# Fitting an antibody Fv to a DUF721 domain

How do you cover a patch of hydrophobic side chains when acids, bases and glutamines are scattered through it? Burying the nonpolar surface is favorable, but polar groups covered along the way need partners to replace their water. That is the problem posed by this helix-and-loop site on a DUF721 domain-containing protein from a Saprospiraceae bacterium. All structures and binding outcomes here are computer predictions, not measurements.

Target: MRDHESKLKDLLKNFSEQGHLKGKLLNKRIEIIWKERYQSIAVYTTKVQFKDGQLAVWVSSAPLRYELNLKKVQIILQLNEALKENLIVRLDIR

Starting Fv: VH: DVQLVESGGGLVQPGGSLRLSCTVSGISVSDNFMTWVRQAPGKGLEYIGYISFDGGTNYADSVKGRFTISKDTSKNTVYLQMNSLRAEDTAVYYCARSDIVLSSFGLWGQGTLVTVSS VL: DIQMTQSPSTLSASVGDRVTITCQSSQNVKPNDNLSWYQQKPGKAPKLLIYWASRLQSGVPSRFSGSGSGTEFTLTISSLQPDDFATYYCAGEFPKGRITFGQGTKLEIK

Backbone model:
């Protein structure tokens, strides 16, 4: 009885940890692609966060924030092409 | 509507200095990356450098240490200070607006000629 | 160091011809094929035709198209018009914000 319940908990933990690790790896991969793609503005990028199709990027320059917000569609297309997957659905520039 | 106008070109001796201006209307130099590109007579285009939103700069190796890009936001003007000029610096100098997402130059001035000659 | 080589250097063609200009770089262009094409007429500033290797700039006739990736890119004019006789430049973005132009291709009337 307890051995069966313990095995179930281990399986559920492994699935959860696998998904968490995949999310961290994907977040890091997207951050790397952002900084390589947009090297001239990487110094203004303070944070990159991706979850559930939503990419958020924090920038320390107001004019940069305005320019990026005008070109969200192009940015999404460029990043998804570099990922070779259509993972990014929405972009928030903060 | 949007206009970029270069000025300050002329004849200068080797070893001399010259400052070019790019006066901008319709957009703000504080809100844009501005780039200098040159073209020697009968030759192709050569990237010189850019100035970013907050004054950060980048230069091609051929001009690094001799050329300085700056701006005056109150006059909406970008400058190219050229020192230690050489004969190979003879060119038409263009300013352009850089598109930082598309990595392209969609807006150009008409250029100003710099001649470096004894 | 980084070189962008266009071929041919000069191209003679007639109105109505299909022409292709090639741009080859010594290194991969910065990720996602950040390559652009420009048209320049004598005494005029360059005009942007194509960006991101294949995207047509607003106001540019649809007879212009771009293709390629990595180190090799092409500009195609599907049916040459009198207004198209000019010099064409490619430009690629490389690491550290470096931008390099090709040496140009002069397109002349035959």
């Amino acid at each position: 009885m307890r051995d069966h319940e313990s095995k179930l908990k281990d399986l559920l933990k492994n699935f959860s940890e696998q998904g968490h690790l995949k999310g961290k790896l994907l977040n890091k991969r997207i951050e790397i692609i952002w900084k390589e793609r947009y090297q001239s503005i990487a110094v203004y990028t303070t944070k990159v966060q991706f979850k559930d199709g939503q990419l958020a990027v924090w920038v320390s320059s107001a004019p940069l924030r305005y320019e990026l917000n005008l070109k969200k569609v192009q940015i999404i297309l460029q990043l998804n092409e570099a990922l070779k997957e259509n993972l990014i659905v929405r972009l928030d520039i903060r | 509507d949007v206009q970029l106008v270069e000025s300050g070109g002329g004849l200068v001796q080797p070893g001399g200095s010259l400052r070019l201006s790019c006066t901008v209307s319709g957009i703000s130099v504080s809100d844009n990356f501005m780039t200098w590109v040159r073209q020697a007579p009968g030759k192709g285009l050569e990237y010189i450098g850019y100035i970013s939103f907050d004054g950060g700069t980048n230069y091609a190796d051929s001009v690094k240490g001799r050329f300085t890009i700056s701006k005056d936001t109150s006059k909406n003007t970008v400058y190219l200070q050229m020192n230690s000029l050489r004969a190979e610096d003879t060119a038409v100098y263009y300013c352009a607006r850089s598109d930082i997402v598309l990595s392209s130059f969609g807006l150009w001035g008409q250029g100003t000629l710099v001649t470096v000659s004894s | 160091d980084i070189q962008m080589t266009q071929s041919p250097s000069t191209l003679s063609a007639s109105v109505g011809d299909r022409v292709t200009i090639t741009c080859q770089s010594s290194q991969n262009v910065k990720p996602n094929d950040n390559l652009s094409w420009y048209q320049q007429k004598p005494g005029k500033a360059p005009k942007l035709l194509i960006y991101w290797a294949s995207r047509l700039q607003s106001g540019v006739p649809s007879r212009f198209s771009g293709s390629g990736s990595g180190t090799e890119f092409t500009l195609t004019i599907s049916s040459l018009q009198p207004d198209d006789f000019a010099t064409y430049y490619c430009a690629g973005e490389f690491p550290k914000g470096r931008i390099t132009f090709g040496q140009g291709t002069k397109l002349e009337i035959k």

Numbering runs sequentially along each chain, not by an antibody scheme. Binder residues carry VH or VL, and bare residues are the target's.

Initially, CDR-H3 lies against the helix bearing E67, K71 and I75, with salt bridges from VH R97 to E67 and VH D99 to K71. CDR-H2 meets Y44, P63 and L64, while VL reaches R37 and Q78. Each round applies its swaps to the baseline, the best design so far.

## Round 1: VL P31->K + VL W52->R

The modelled interface deteriorates sharply, with no reliable pose. VL P31 in CDR-L1 had grazed R37, and VL W52 in CDR-L2 had rested on L77 and Q78. Added positive charge near R37 may be unwelcome, but the swaps cannot be separated.

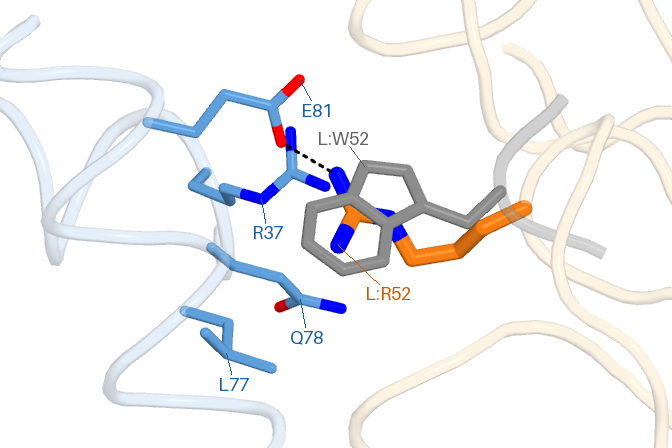
VL W52->R near R37, L77, Q78 and E81, with the old side chain gray, the new one orange and target residues blue. In every panel, a dashed line is a polar contact in that particular model; the text goes by what most predictions agree on, which may be fewer bonds.

## Round 2: VH F53->L + VL P31->F + VL N34->L

These swaps make the modelled interface deteriorate. VH F53 in CDR-H2 had covered P63 and L64, and VL N34 in CDR-L1 had hydrogen-bonded to R37, which a leucine side chain cannot do. Without a trustworthy pose, the cause stays open.

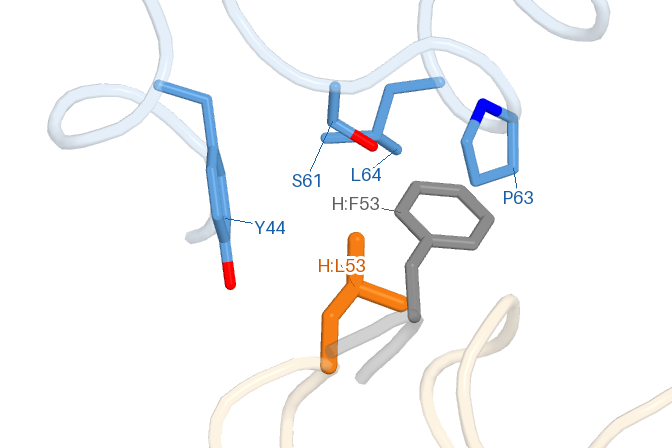
VH F53->L beside Y44, S61, P63 and L64.

## Round 3: VL N32->Y + VL N34->D

The modelled interface deteriorates, and its pose is uncertain. VL N32 in CDR-L1 had only brushed Q78 and E81. An aspartate at VL 34 could in principle pair with R37, but nothing here shows that it does.

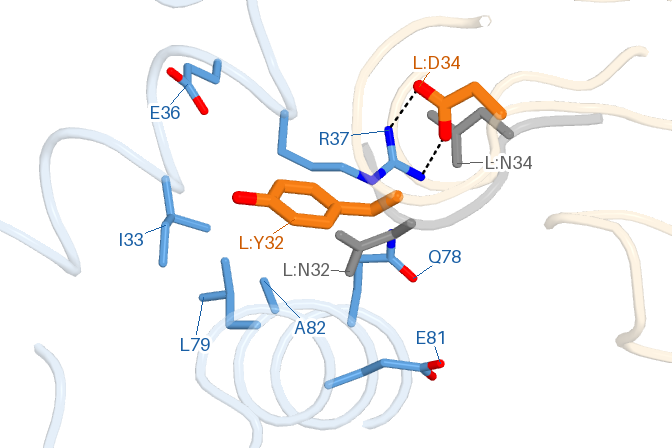
VL N32->Y + VL N34->D near E36, R37, Q78 and E81.

## Round 4: VH I100->Y + VH L102->I + VL N32->L

A large deterioration of the modelled interface follows, leaving no dependable pose. In CDR-H3, VH I100 had fitted against I41 and E67, and VH L102 against Q74. Tyrosine might crowd the first spot, though any of the swaps could be responsible.

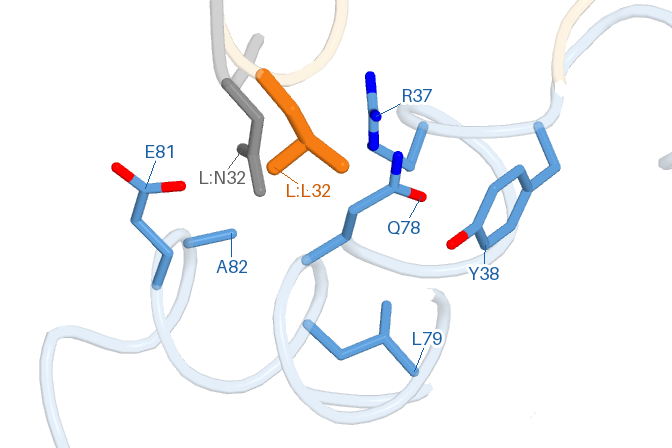
VL N32->L, overlaid on the earlier pose near R37, Q78 and E81.

## Round 5: VL W52->I

The modelled interface is essentially unchanged. Isoleucine gives up the indole's packing on L77 and Q78 and only skims R37 and Q78. CDR-L1 may compensate: VL K30 trades its packing on R37 for a salt bridge to E36 and a backbone hydrogen bond to Q39, and VL P31 settles on E36. The starting design remains the baseline.

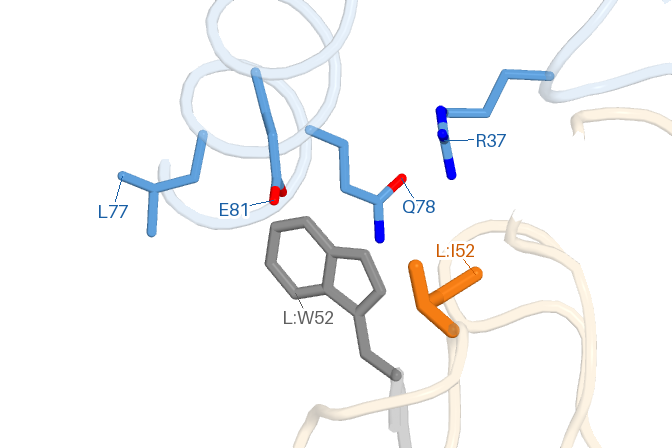
VL W52->I near R37, L77, Q78 and E81.

## Round 6: VH F33->W + VH I100->V + VH V101->I

The modelled interface improves, and all three swaps carry forward. VH V101 had touched K71 and I75, with a backbone hydrogen bond to Q78. In a shifted pose, isoleucine lacks that bond but extends the packing to Y38, E67 and L68, plausibly filling a largely nonpolar recess.

VH V100 keeps I41 but leaves E67, and VH W33 in CDR-H1 keeps S40 but leaves I41. VL D33 gains a salt bridge to R37, while VH F53 loses L64 and now leans on Y44. Credit belongs to the set.

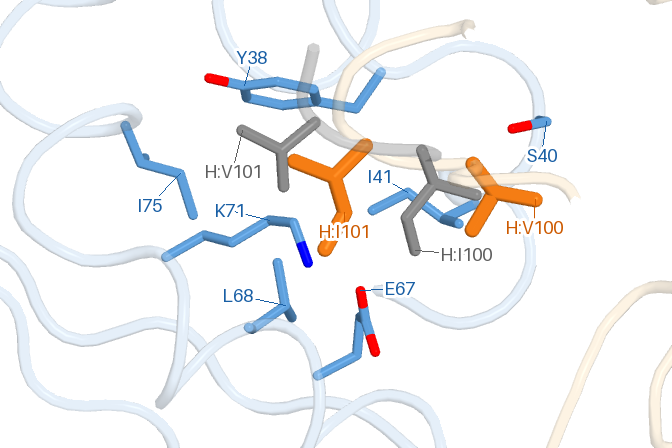
VH V101->I + VH I100->V among Y38, I41, E67, L68, K71 and I75.

## Round 7: VL G97->P

Here the modelled interface deteriorates. Neither residue at this CDR-L3 position holds a target contact, so proline's backbone restraint presumably acts indirectly. The pose moves: CDR-H2 regains L64 and a hydrogen bond to Y44, but VH I101 loses E67 and VH L102 loses K71.

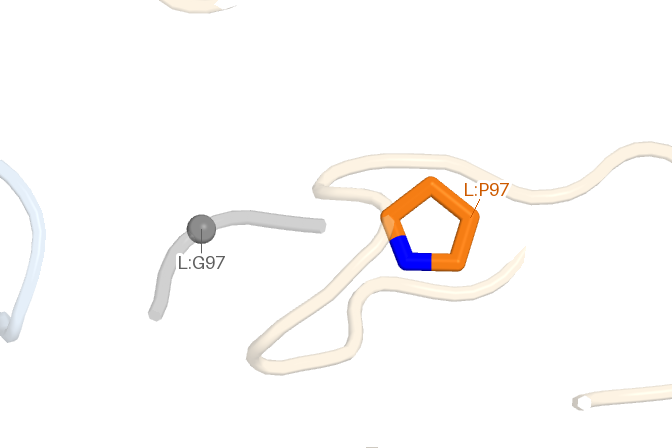
VL G97->P, with the old binder overlaid on the new pose and no target residue close enough to draw.

## Round 8: VL P31->Y

This swap alone makes the modelled interface deteriorate severely. The baseline's proline sits against R37, whereas tyrosine yields no credible pose. A large ring may fit poorly here, or the loop may change shape.

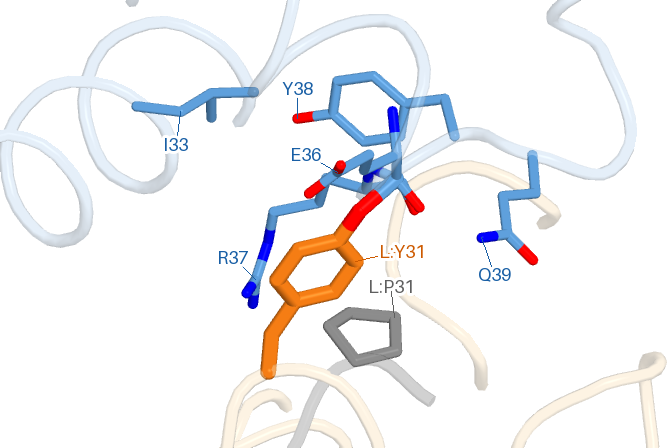
VL P31->Y beside E36, R37, Y38 and Q39.

## Round 9: VH F53->T + VL P31->F

The modelled interface deteriorates steeply, with no settled pose. Threonine removes the ring that lay on Y44, while phenylalanine adds bulk beside R37. Given round 8, the VL swap might be enough to explain this.

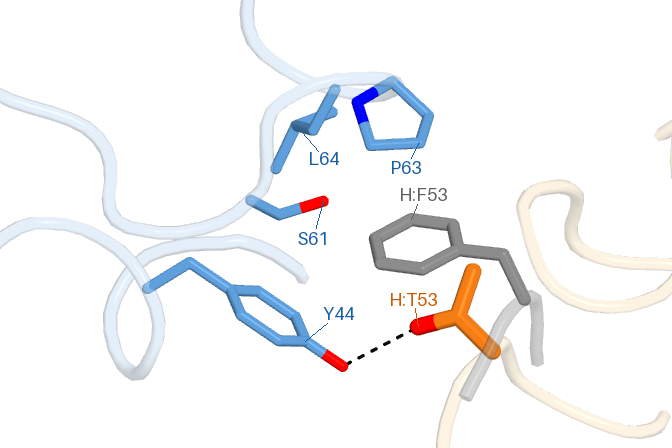
VH F53->T near Y44, S61, P63 and L64.

## Round 10: VH F53->Y

With this swap the modelled interface improves, and VH Y53 joins the baseline. Phenylalanine had packed only on Y44. Tyrosine spans Y44, P63 and L64 and hydrogen-bonds to E67. A ring with a polar tip seems well suited to a hydrophobic patch bordered by a carboxylate.

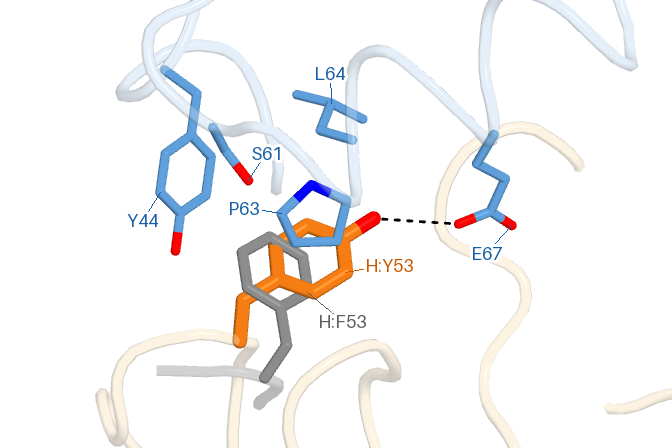
VH F53->Y among Y44, P63, L64 and E67.

## Round 11: VH Y53->Q + VH S103->G + VL P31->V

The modelled interface deteriorates. Glutamine merely grazes Y44 and S61, giving up the ring's packing and its bond to E67. VL V31 loses R37, and the backbone hydrogen bond to Q39 passes from VL K30 to VL K96. VH 103 in CDR-H3 has no steady contact either way. Lost packing is a likely contributor.

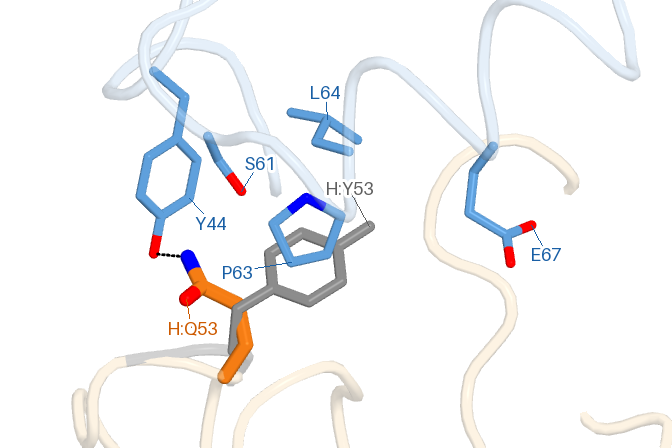
VH Y53->Q near Y44, S61, P63, L64 and E67.

## Round 12: VH I101->V + VL P31->F

The result is a marked deterioration of the modelled interface. Valine, one carbon shorter, keeps K71 and I75 but releases Y38, E67 and L68. VL F31 does pack on E36 and R37, yet VL K30 loses its backbone bond to Q39. Either swap could be costly, and extra contact at VL 31 does not rescue the pair.

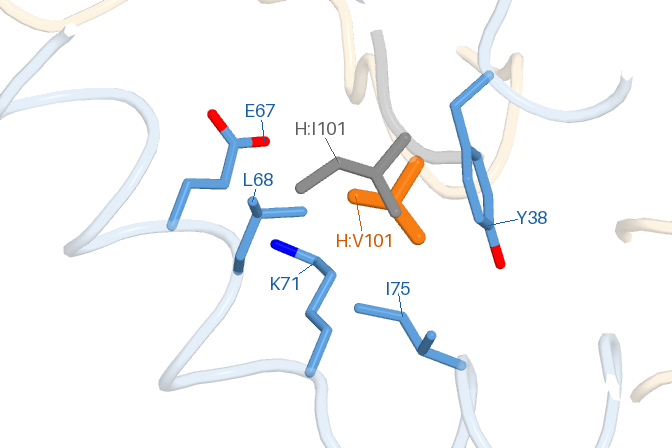
VH I101->V among Y38, E67, L68, K71 and I75.

## Round 13: VH I101->T + VL K30->I + VL D33->F

The modelled interface deteriorates heavily, and no pose can be trusted. Threonine brings a hydroxyl to the position that packed on L68 and I75. In CDR-L1, phenylalanine removes the charge paired with R37, and isoleucine replaces the lysine lying on Q39. Their separate costs are unknown.

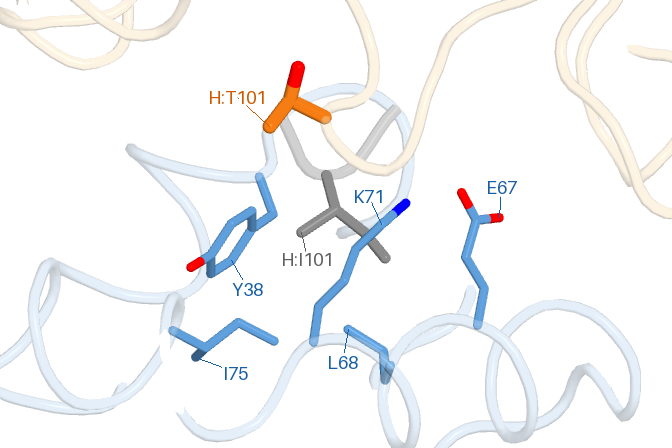
VH I101->T, overlaid on the earlier pose near Y38, L68, K71 and I75.

## Round 14: VL K30->Y + VL G97->P

The modelled interface holds about level, so neither swap is kept. Tyrosine reproduces lysine's packing and backbone hydrogen bond with Q39, suggesting that the charge is dispensable. VL P97 again makes no steady contact, and the contacts don't explain why it is tolerated here but not in round 7.

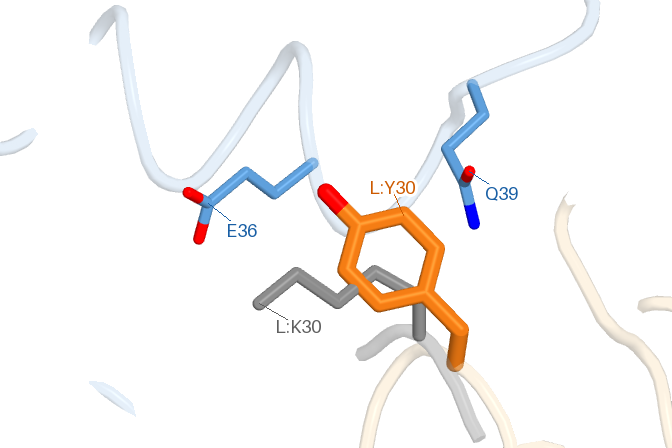
VL K30->Y beside E36 and Q39.

## Round 15: VL K30->N + VL N34->Y + VL E93->L

Little changes in the modelled interface overall, and the baseline stands. VL N30 keeps only a faint touch on Q39, and VL L93 in CDR-L3 loses glutamate's marginal contact with Q39 and S40. VL 34, which had brushed Q39, now packs on R37 and hydrogen-bonds to its backbone. Gains and losses may cancel.

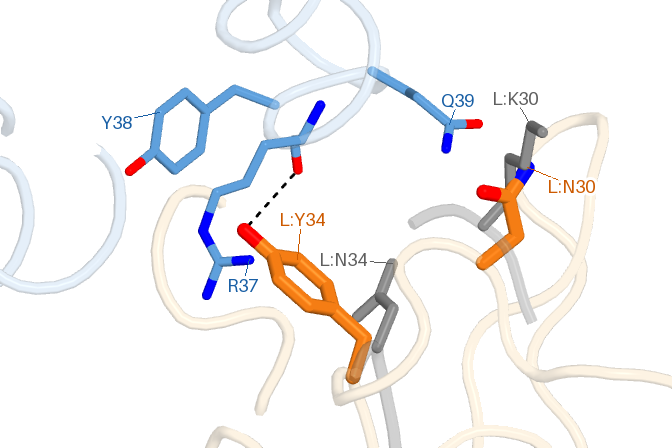
VL K30->N + VL N34->Y beside R37, Y38 and Q39.

## Round 16: VH S52->N + VL P31->A

The modelled interface improves, making this the baseline. Asparagine in CDR-H2 grazes Y44 as serine did, and alanine keeps proline's packing on R37. VL W52 gains I75, while the hydrogen bonds from VH Y53 to E67 and from the VL K30 backbone to Q39 disappear. Alanine may let CDR-L1 relax, but neither swap is isolated and the contacts give no clear explanation.

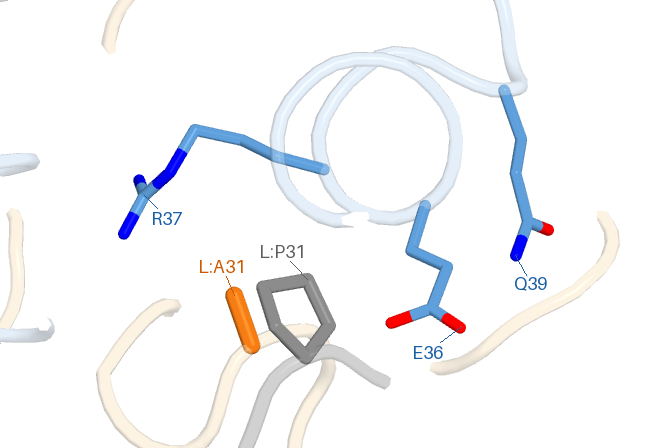
VL P31->A beside E36, R37 and Q39.

## Round 17: VH Y53->R + VH D99->S + VL S54->G

The modelled interface deteriorates greatly, without a convincing pose. Arginine replaces the ring on Y44, P63 and L64. Serine removes the CDR-H3 salt bridge to K71, along with a close like-charge approach to E67. VL S54 in CDR-L2 had no steady contact, so the VH swaps are the likelier culprits.

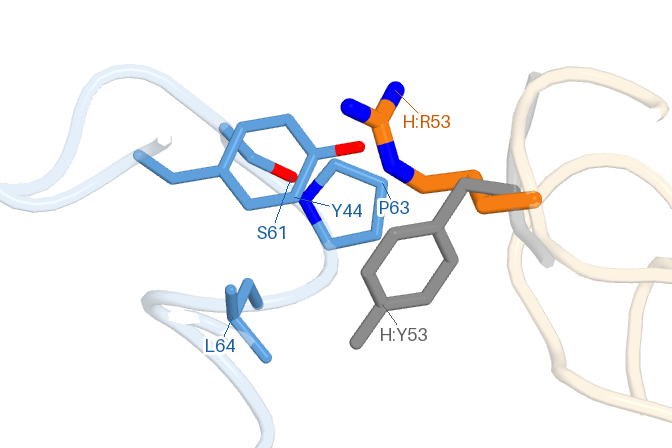
VH Y53->R near Y44, S61, P63 and L64.

## The resulting design

The overall best comes from round 16 and carries VH F33->W + VH S52->N + VH F53->Y + VH I100->V + VH V101->I + VL P31->A. Its modelled interface is far better than the starting one, though predicted with only moderate confidence.

Final Fv: VH: DVQLVESGGGLVQPGGSLRLSCTVSGISVSDNWMTWVRQAPGKGLEYIGYINYDGGTNYADSVKGRFTISKDTSKNTVYLQMNSLRAEDTAVYYCARSDVILSSFGLWGQGTLVTVSS VL: DIQMTQSPSTLSASVGDRVTITCQSSQNVKANDNLSWYQQKPGKAPKLLIYWASRLQSGVPSRFSGSGSGTEFTLTISSLQPDDFATYYCAGEFPKGRITFGQGTKLEIK

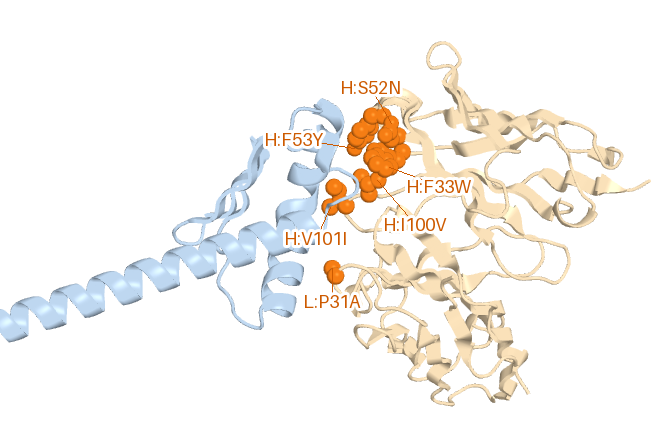
The final complex, with the target pale blue, the binder pale orange and side chains that differ from the start as orange spheres.

## What this target wants from a binder

The predictions favor isoleucine at VH 101, packed among Y38, L68, I75 and the stems of E67 and K71, with VH V100 on I41 and VH W33 on S40. These arrived together, so their individual worth is uncertain. The clearest single gain is tyrosine at VH 53, covering Y44, P63 and L64. Its hydrogen bond to E67 appears optional.

Around that core, the model pairs opposite charges: VH R97 with E67, VH D99 with K71, VL D33 with R37 and VL R55 with E81. None was tested alone. VL 31 appears to suit a compact alanine or proline against R37, while VL 30 and VL 52 tolerate more variety.

The predictions argue against bulky residues at VL 31 and, less directly, against losing the ring at VH 53, shrinking VH 101 or removing the paired aspartates.